Side-chain preferences of a nanobody against a Mu-like prophage FluMu protein

The target is the Mu-like prophage FluMu N-terminal domain-containing protein from Acetobacteraceae.

Target sequence: MDTPEGKENMENGKPDDAKTGTPPKPKPAAKVLGHVLTKGHSIKLHEGDTVITCAEPGFMRAGMKHPHMKVHPKGSLTEEQLKMLRAEPKISVIEIGG

Starting nanobody, numbered sequentially along the chain: EVQVVESGGGLVQPGGSLRLSCAASGFTFSPSKSSMAWYRQAPGNQHERVAIIVLANILVYPDSVKGRFTISRDNAKNTGYLQMNSLKSEDTAVYYCARSPNGNRLSDKDKYWGQGTQVTVSS

The two are predicted to dock like this:
């Protein structure tokens, strides 16, 4: 039985699930902040995700092509990538906190 | 001085609708550079963010209101809105508008808050 918090209080899953003789359980998912809605799309947004928009879809920067909008999971962008993207006028880096 | 004022709250039956307004003065919040959010607080609870609009068209809603609430802006009036449909008793709260001239970081502490408007959903 897993009882996640109903409030913004941090709570990981149970710390010692492996002691029951079952395989280790995956890390708990990050808290869902809501859904990003844009023209015909609904994309789940978790705490720590980064939304990146690009004025010119297909533009290459920080080793990747950028669509008009993409939700990047927490930890999927390096600090060096973020520094490059924040400096780029064609790119908006949007961080939605709790 | 920058001011933000909420209005449009009231008493409504479950299933009803309300439209809240968030008027700003003393600063023009450009949609290309600004953000707006709606929060609510019921007695004994923490603030819950119920809608965000970032830049021109990035909209975020939590599951508790997704599909029922819609955030929008009228740039000519420097005013934002929260359309609330299919209201439930658990939507009863004071609703606050927060407006920020910094659209890239919604967690920035430099936000302008209104005084709140009461929404009561009761049979």
């Amino acid at each position: 039985m897993d009882t996640p918090e109903g409030k913004e209080n941090m709570e990981n899953g149970k710390p010692d699930d492996a002691k029951t003789g079952t395989p280790p359980k995956p890390k708990p998912a990050a808290k869902v902040l809501g859904h990003v809605l844009t023209k015909g799309h609904s994309i789940k947004l978790h705490e720590g995700d980064t939304v990146i928009t690009c004025a010119e879809p297909g533009f290459m920067r920080a080793g990747m092509k950028h669509p008009h909008m993409k939700v990047h999971p927490k930890g999927s962008l390096t600090e060096e990538q973020l520094k490059m993207l924040r400096a780029e006028p064609k790119i908006s880096v949007i961080e939605i906190g709790g | 001085e920058v001011q933000v004022v909420e209005s449009g709250g009231g008493l409504v039956q479950p299933g009803g609708s309300l439209r809240l307004s968030c008027a700003a003065s003393g600063f023009t919040f450009s949609p290309s550079k600004s953000s707006m959010a709606w929060y609510r607080q019921a007695p004994g609870n923490q603030h819950e963010r119920v809608a965000i609009i970032v830049l021109a068209n990035i909209l975020v809603y939590p599951d508790s209101v997704k599909g029922r609430f819609t955030i929008s802006r009228d740039n000519a009036k420097n005013t934002g809105y929260l359309q609330m449909n299919s209201l439930k008793s658990e939507d009863t709260a004071v609703y606050y508008c927060a407006r920020s001239p910094n659209g890239n970081r919604l967690s920035d502490k430099d936000k302008y808050w209104g005084q709140g408007t009461q929404v009561t959903v009761s049979s």

All structures and binding outcomes described here come from structure prediction, and none has been measured.

(1) The first mutant carries L59M in the binder's CDR2, where Leu59 shares a main-chain hydrogen bond with target Leu37. The edit is predicted to be advantageous, and this mutant becomes the parent sequence. Met59 keeps the bond and also rests against Leu37, while the binder shifts and its Lys66 loses a hydrogen bond to target Ser42. A flexible, unbranched side chain probably settles against Leu37 more easily.

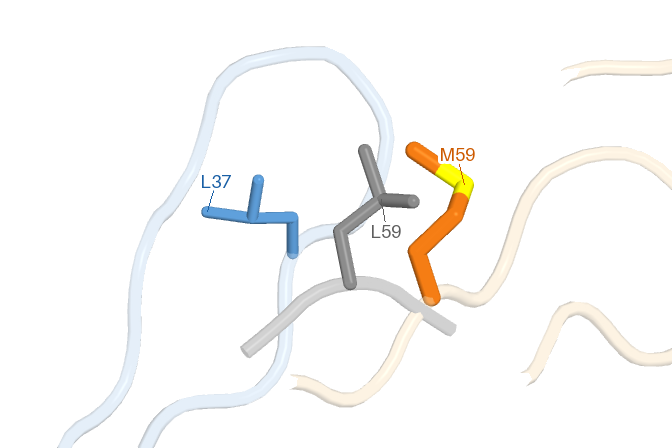
The L59M site beside target Leu37, with the old side chain in gray, the new one in orange and the target in blue. These views use one predicted model apiece and draw its polar contacts as dashes; the text goes by what most predictions agree on, which may be fewer bonds.

(2) In the parent sequence, CDR2 residue Ile58 lies against target Thr53, His68 and Met69. Exchanging it for its isomer, I58L, is computed to be unfavorable, so isoleucine stays. The binder moves, and Leu58 meets target Val36 instead. Since size and hydrophobicity hardly change, the position of the branch seems to matter here.

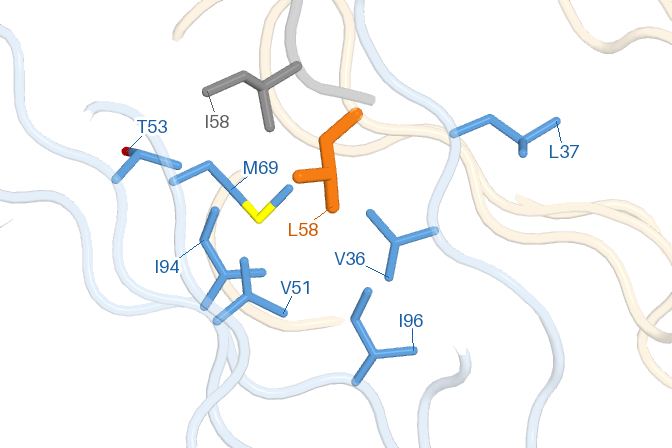
I58L among target Val36, Leu37, Val51, Thr53, Met69, Ile94 and Ile96.

(3) I52V removes a methyl group from CDR2 residue Ile52, which touches target Ile94. The edit is predicted to be tolerated, with essentially no change, and is not carried forward. Val52 only grazes Ile94, which suggests that the extra reach of isoleucine contributes little.

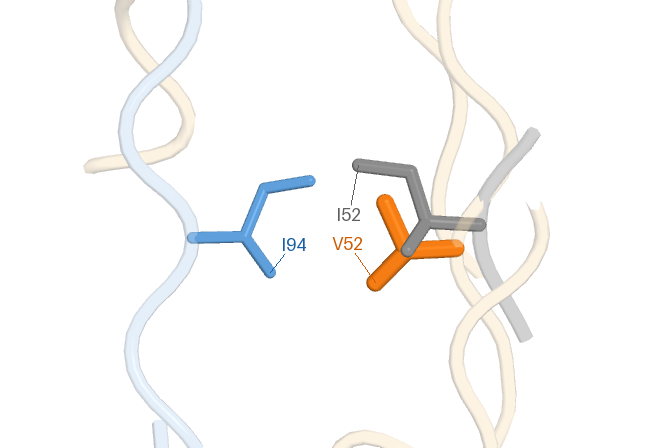
I52V next to target Ile94.

(4) I58W puts tryptophan where the binder's Ile58 meets target Thr53, His68 and Met69. This edit is predicted to be severely damaging and is dropped. The mutant cannot be placed reliably on the target, so its contacts are unknown. The bulky indole probably does not fit a site that distinguishes even leucine from isoleucine.

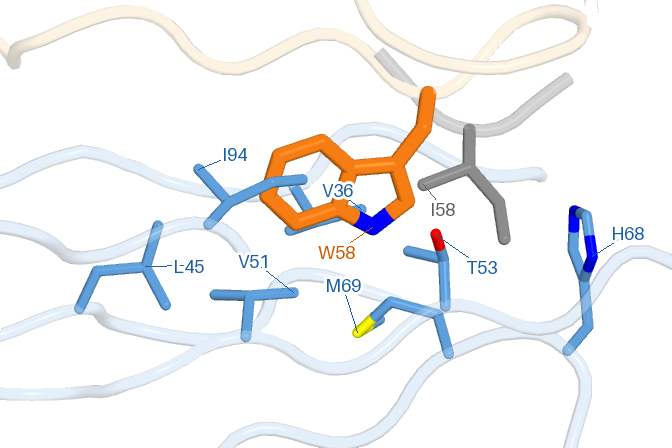
I58W with nearby target residues, including Thr53, His68 and Met69.

(5) With I52P, proline replaces the binder isoleucine that leans on target Ile94. The result is computed to be highly unfavorable, and the parent sequence stands. No dependable model of the complex emerges. Because valine is accepted here, the likely cause lies in the backbone: proline lacks an amide hydrogen and restricts the chain, and may distort CDR2.

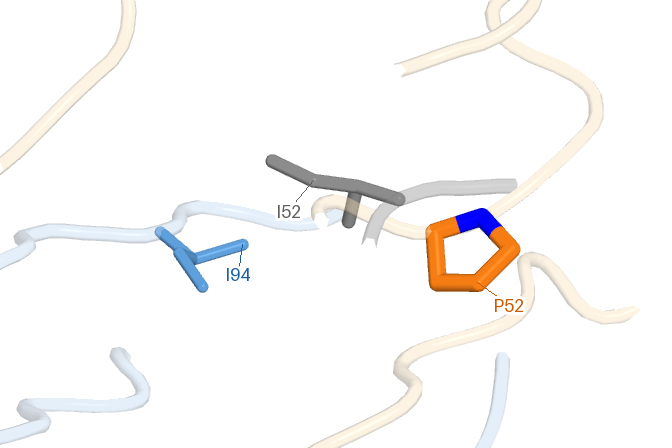
I52P near target Ile94, with the mutant overlaid on the pose of the parent sequence.

(6) L55I alters CDR2 residue Leu55, which contacts target Thr53, Ala55 and His68. The edit is computed to be favorable and enters the parent sequence. The new isoleucine lies against target Ile94, binder Ala56 comes to rest on target Thr53, and binder Lys66 recovers its hydrogen bond to target Ser42. Branching closer to the backbone appears to seat the loop better against the hydrophobic Ile94.

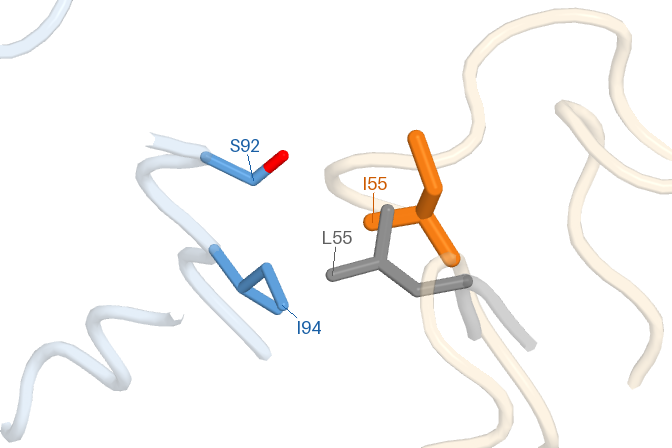
L55I with target Ser92 and Ile94, the previous binder overlaid on the mutant's pose.

(7) A56Y places a large aromatic residue where the binder's Ala56 touches target Thr53. It is predicted to be damaging, and alanine is retained. Tyr56 still contacts Thr53, but the binder repositions, its Arg49 and Val60 engaging target Ile96 and its Asn104 reaching target Ile94. Meanwhile binder Ile58 leaves Thr53, and Asn104 loses a hydrogen bond to the backbone of target Val93. The ring may crowd the loop out of its preferred position.

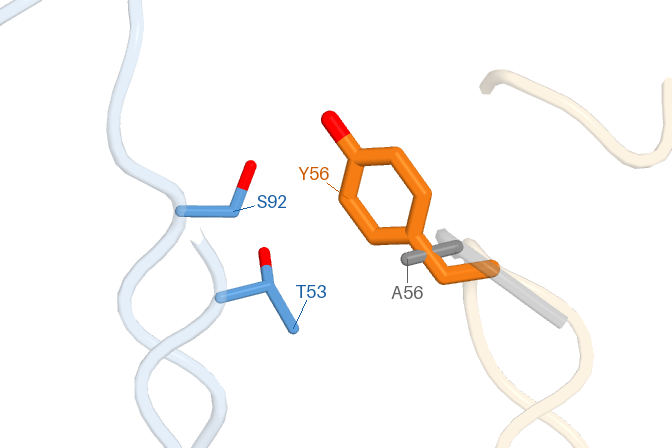
A56Y beside target Thr53 and Ser92.

(8) M59Y changes the binder's Met59, whose main chain is hydrogen-bonded to that of target Leu37. The edit is computed to be unfavorable and is set aside. Tyr59 preserves the bond, but the binder shifts, bringing its Tyr39 and His47 against target Pro26. A rigid ring may be harder to accommodate beside Leu37 than methionine, and the added contacts apparently do not compensate.

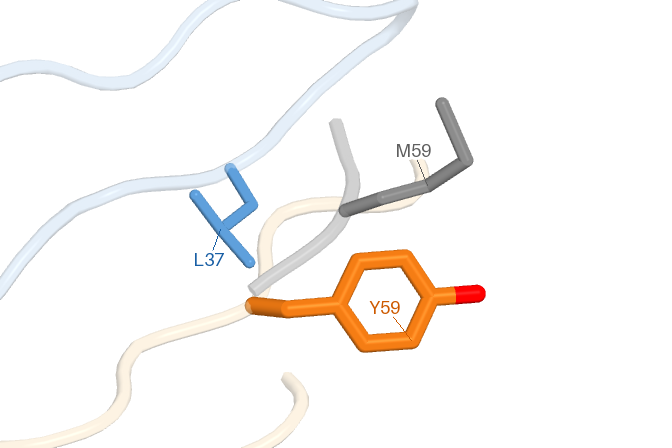
M59Y alongside target Leu37.

(9) V54L lengthens CDR2 residue Val54, which sits against target Ile94 and Ile96. This edit is predicted to be strongly advantageous, and the mutant becomes the parent sequence. Leu54 retains only the Ile94 contact. The hydrogen bond from binder Arg49 moves from the backbone of target Gly97 to that of Leu33, binder Asp63 settles against target His35, and binder Leu106 pairs its main chain with target Glu95. Binder Ile52 loses contact with Ile96, and binder Met59 loses its bond to target Leu37. The benefit plausibly comes from this wider adjustment, since the contacts of Leu54 alone do not explain it.

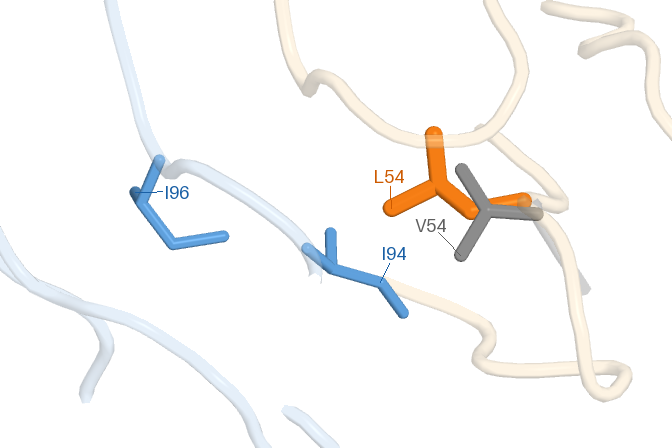
V54L with target Ile94 and Ile96.

(10) M59Y is now made in the updated parent sequence, where Met59 only brushes target His35, Val36 and Leu37. Here it is computed to be highly unfavorable, and methionine stays. Tyr59 restores the main-chain bond to Leu37, but the binder moves: its Arg49, Leu54 and Val60 part from target Leu33, Ile94 and His35, respectively. Even a lightly engaged position, it seems, can disturb the interface when given a bulky ring.

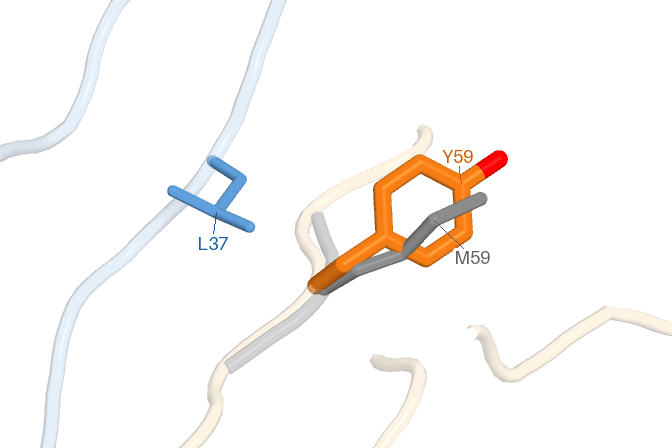
M59Y near target Leu37, with the previous binder superposed on the mutant's pose.

(11) A56N introduces an amide where the binder's Ala56 rests on target Thr53. The edit is predicted to be damaging and is not kept. Asn56 hydrogen-bonds to target Thr53 and Ser92, and binder Ile58 reaches target Val36. However, binder Arg49 loses its bond to target Leu33, and binder Leu54 leaves target Ile94. Taken with A56Y, this suggests that smallness is worth more here than added polar contacts, which must also repay the cost of shedding water.

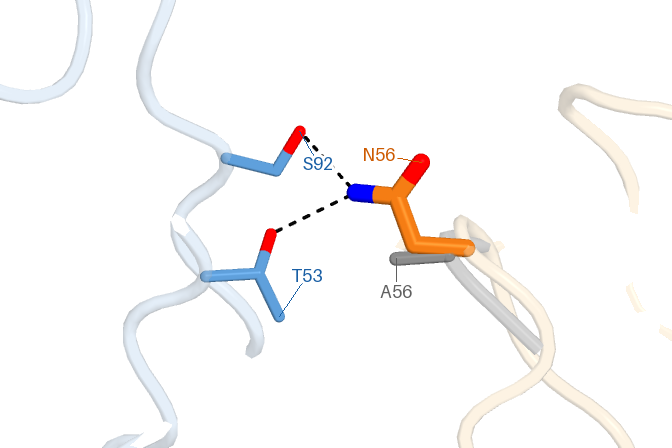
A56N with target Thr53 and Ser92, the previous binder overlaid on the mutant's pose.

(12) In CDR3, N104V replaces Asn104, which pairs backbone to backbone with target Glu95. The change is computed to be unfavorable, leaving the parent sequence as it is. Val104 maintains the pairing, but binder Leu54 and Val60 lose their respective contacts with target Ile94 and His35. The local contacts offer no explanation, and the cost may arise indirectly through CDR2.

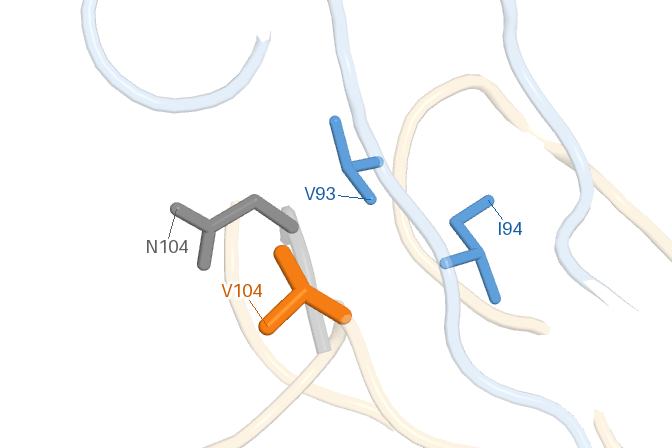
N104V beside target Val93 and Ile94.

(13) L106F alters CDR3 residue Leu106, which nestles against target Leu33 and Ile96 and forms main-chain hydrogen bonds with target Glu95 and Gly97. The edit is predicted to be severely damaging and is discarded. Phe106 keeps the bonds but loses the hydrophobic contacts. In the shifted complex, binder Leu54 and Val60 reach Ile96 and binder Ile58 meets target Val51, while the Arg49 bond to target Leu33 and the packing of Asp63 against target His35 disappear. The flat ring probably fits poorly in the space leucine occupies.

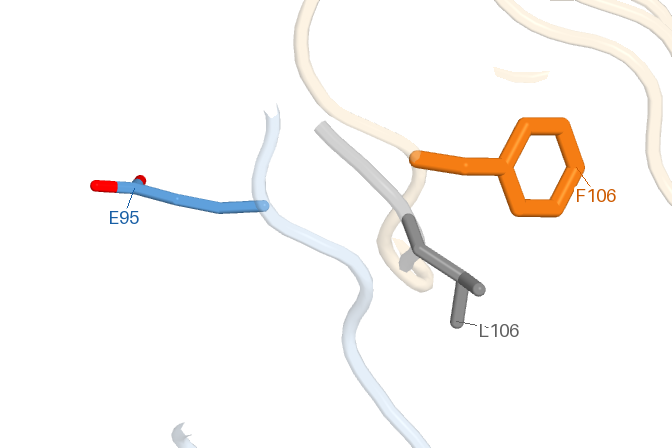
L106F near target Glu95, with the previous binder superposed on the mutant's pose.

(14) L106Y substitutes tyrosine for the same binder leucine, next to target Leu33 and Ile96. The outcome is computed to be highly unfavorable, so leucine remains. Tyr106 preserves the hydrophobic contacts and main-chain bonds and adds a hydrogen bond to the backbone of Leu33. Yet the binder shifts, its Arg49 loses the bond to that residue, and its Ile58 meets target Val36. The contacts alone do not account for so large a penalty, though fitting a ring here may strain the complex.

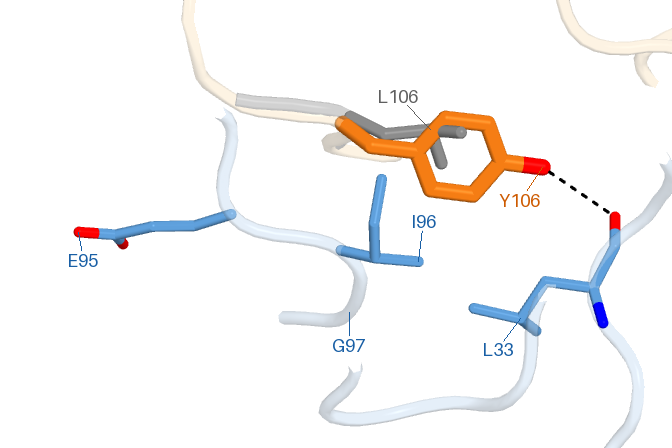
L106Y among target Leu33, Glu95, Ile96 and Gly97, the previous binder overlaid on the mutant's pose.

(15) The binder's Ile55 lies against target Ser92 and Ile94, and I55N makes it polar. This edit is predicted to be strongly damaging and is not adopted. Asn55 scarcely reaches Ile94. The binder moves so that its Ile58 touches target Val36, while its Arg49, Val60 and Leu106 lose their respective links to target Leu33, His35 and Gly97. An amide is presumably a poor partner for the hydrocarbon side chain of Ile94.

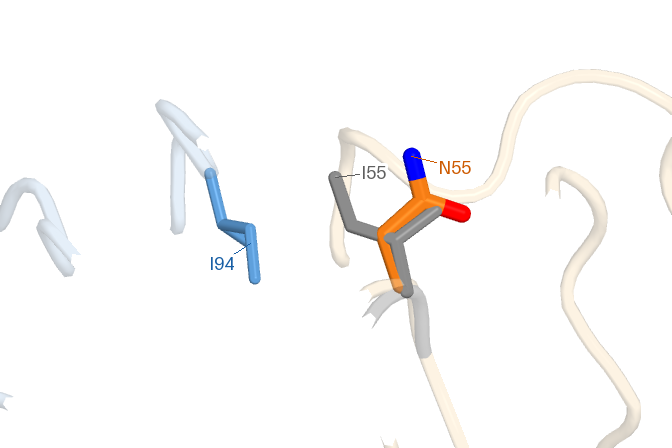
I55N beside target Ile94, with the previous binder superposed on the mutant's pose.

(16) L54F enlarges the binder's Leu54, which touches target Ile94. The edit is computed to be very unfavorable, and the parent sequence is unchanged. Phe54 contacts both Ile94 and Ile96 of the target, but the binder is displaced and its Leu106 loses the main-chain bond to target Gly97. Binder Ile58 gains target Val51, binder Asn104 bonds to the backbone of target Val93, and binder Arg105 forms a salt bridge with target Glu95. Leucine thus appears to be the best fit, with valine too small and phenylalanine too large despite its new contacts.

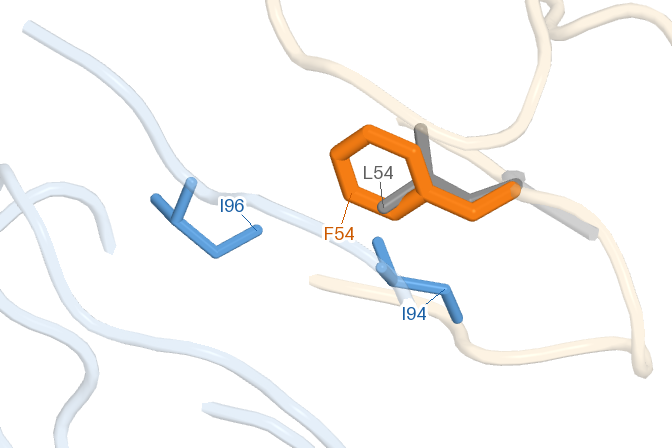
L54F with target Ile94 and Ile96, the previous binder overlaid on the mutant's pose.

(17) L106Q puts a polar side chain where the binder's Leu106 contacts target Leu33 and Ile96 and pairs with target Glu95 and Gly97. It is predicted to be severely damaging and is dropped. Gln106 makes no lasting contact with the target. The shifted binder gains a bond from Asn104 to the backbone of target Val93, but loses the Arg49 bond to Leu33 and the packing of Asp63 against target His35. As both aromatic mutants keep the main-chain pairing, a largely nonpolar side chain probably helps hold this backbone in place.

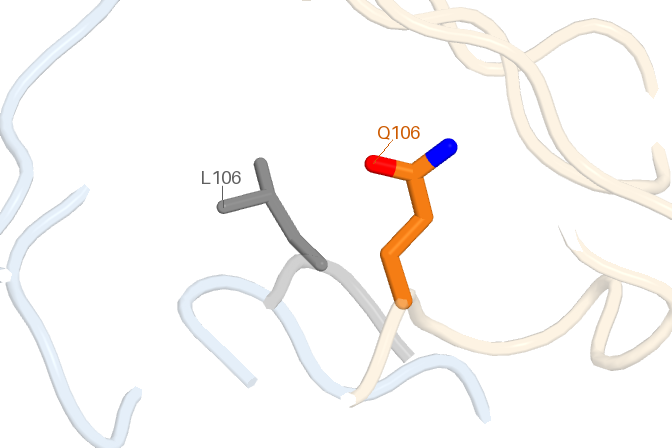
L106Q in close-up, with no target residue near enough to be drawn.

(18) V60Y changes CDR2 residue Val60, which fits against target Gly34, His35 and Leu45. The edit is computed to be highly unfavorable, and valine is kept. No reliable binding arrangement is found for the mutant. Since Gly34 has no side chain, valine presumably sits close to the target backbone, leaving little room for a ring.

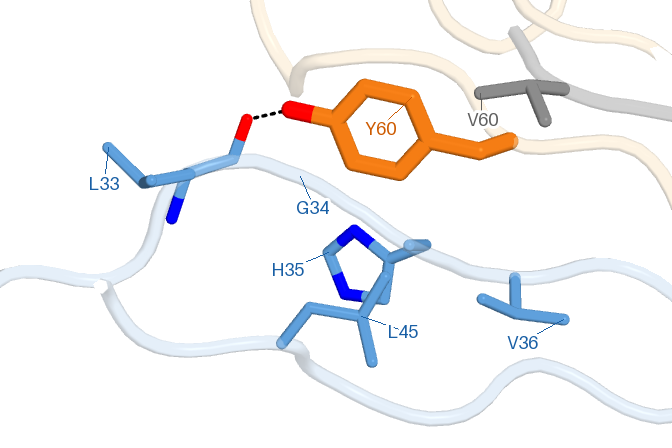
V60Y with target Leu33, Gly34, His35, Val36 and Leu45.

(19) V60K brings a long, charged side chain to the binder position facing target Gly34, His35 and Leu45. This edit is predicted to be strongly damaging and is not carried forward. The modelled complex is too uncertain for contacts to be assigned. Like tyrosine, lysine may be too large, and burying its charge would add a further cost.

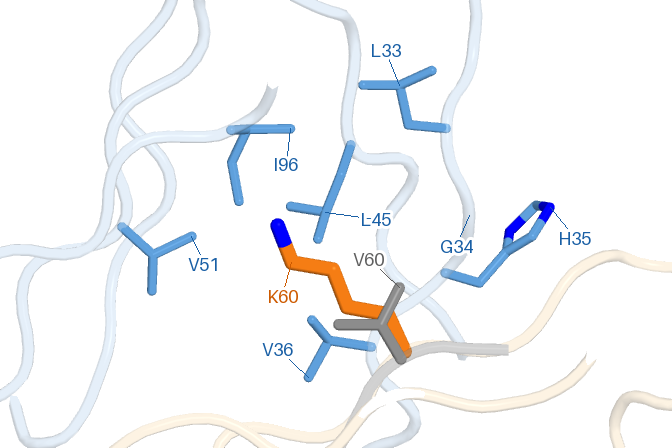
V60K near target residues including Gly34, His35 and Leu45, with the mutant overlaid on the pose of the parent sequence.

The best design of the series is mutant 9, which carries V54L+L55I+L59M. Together these edits are predicted to be strongly advantageous relative to the starting nanobody, and the interface is modelled with confidence.

Final sequence: EVQVVESGGGLVQPGGSLRLSCAASGFTFSPSKSSMAWYRQAPGNQHERVAIILIANIMVYPDSVKGRFTISRDNAKNTGYLQMNSLKSEDTAVYYCARSPNGNRLSDKDKYWGQGTQVTVSS

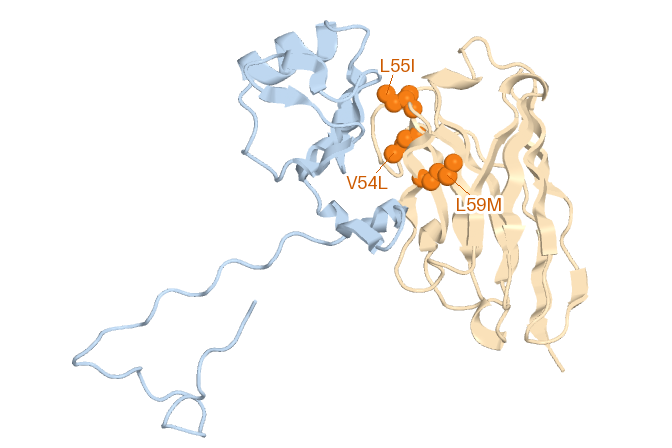
The whole final complex, with the target in pale blue, the binder in pale orange and the side chains of V54L+L55I+L59M as orange spheres.

The predictions favor a binder that pairs its backbone with the target's strands and covers the adjoining surface with aliphatic side chains. Binder Tyr61 pairs with target His35, while binder Asn104 and Leu106 pair with target Glu95, and Leu106 also with Gly97. Framework residues Arg49, Asp63 and Lys66 add hydrogen bonds to target Leu33, His35 and Ser42, respectively, although neither they nor Tyr61 are varied here.

Around target Ile94 and Thr53, the preferred binder residues are leucine at 54, isoleucine at 55 and 58, and a small alanine at 56. Compact Val60 suits the target surface at Gly34, His35 and Leu45, and Leu106 suits target Leu33 and Ile96. Among the binder residues tried, methionine is favored at 59 and asparagine at 104, while 52 accepts isoleucine or valine.

The predictions disfavor aromatic rings at binder positions 54, 56, 58, 59, 60 and 106, amides at 55, 56 and 106, lysine at 60 and proline at 52. Side-chain shape appears to matter down to the difference between leucine and isoleucine, and a new hydrogen bond or salt bridge is no assurance of better predicted binding when it comes at the expense of existing contacts.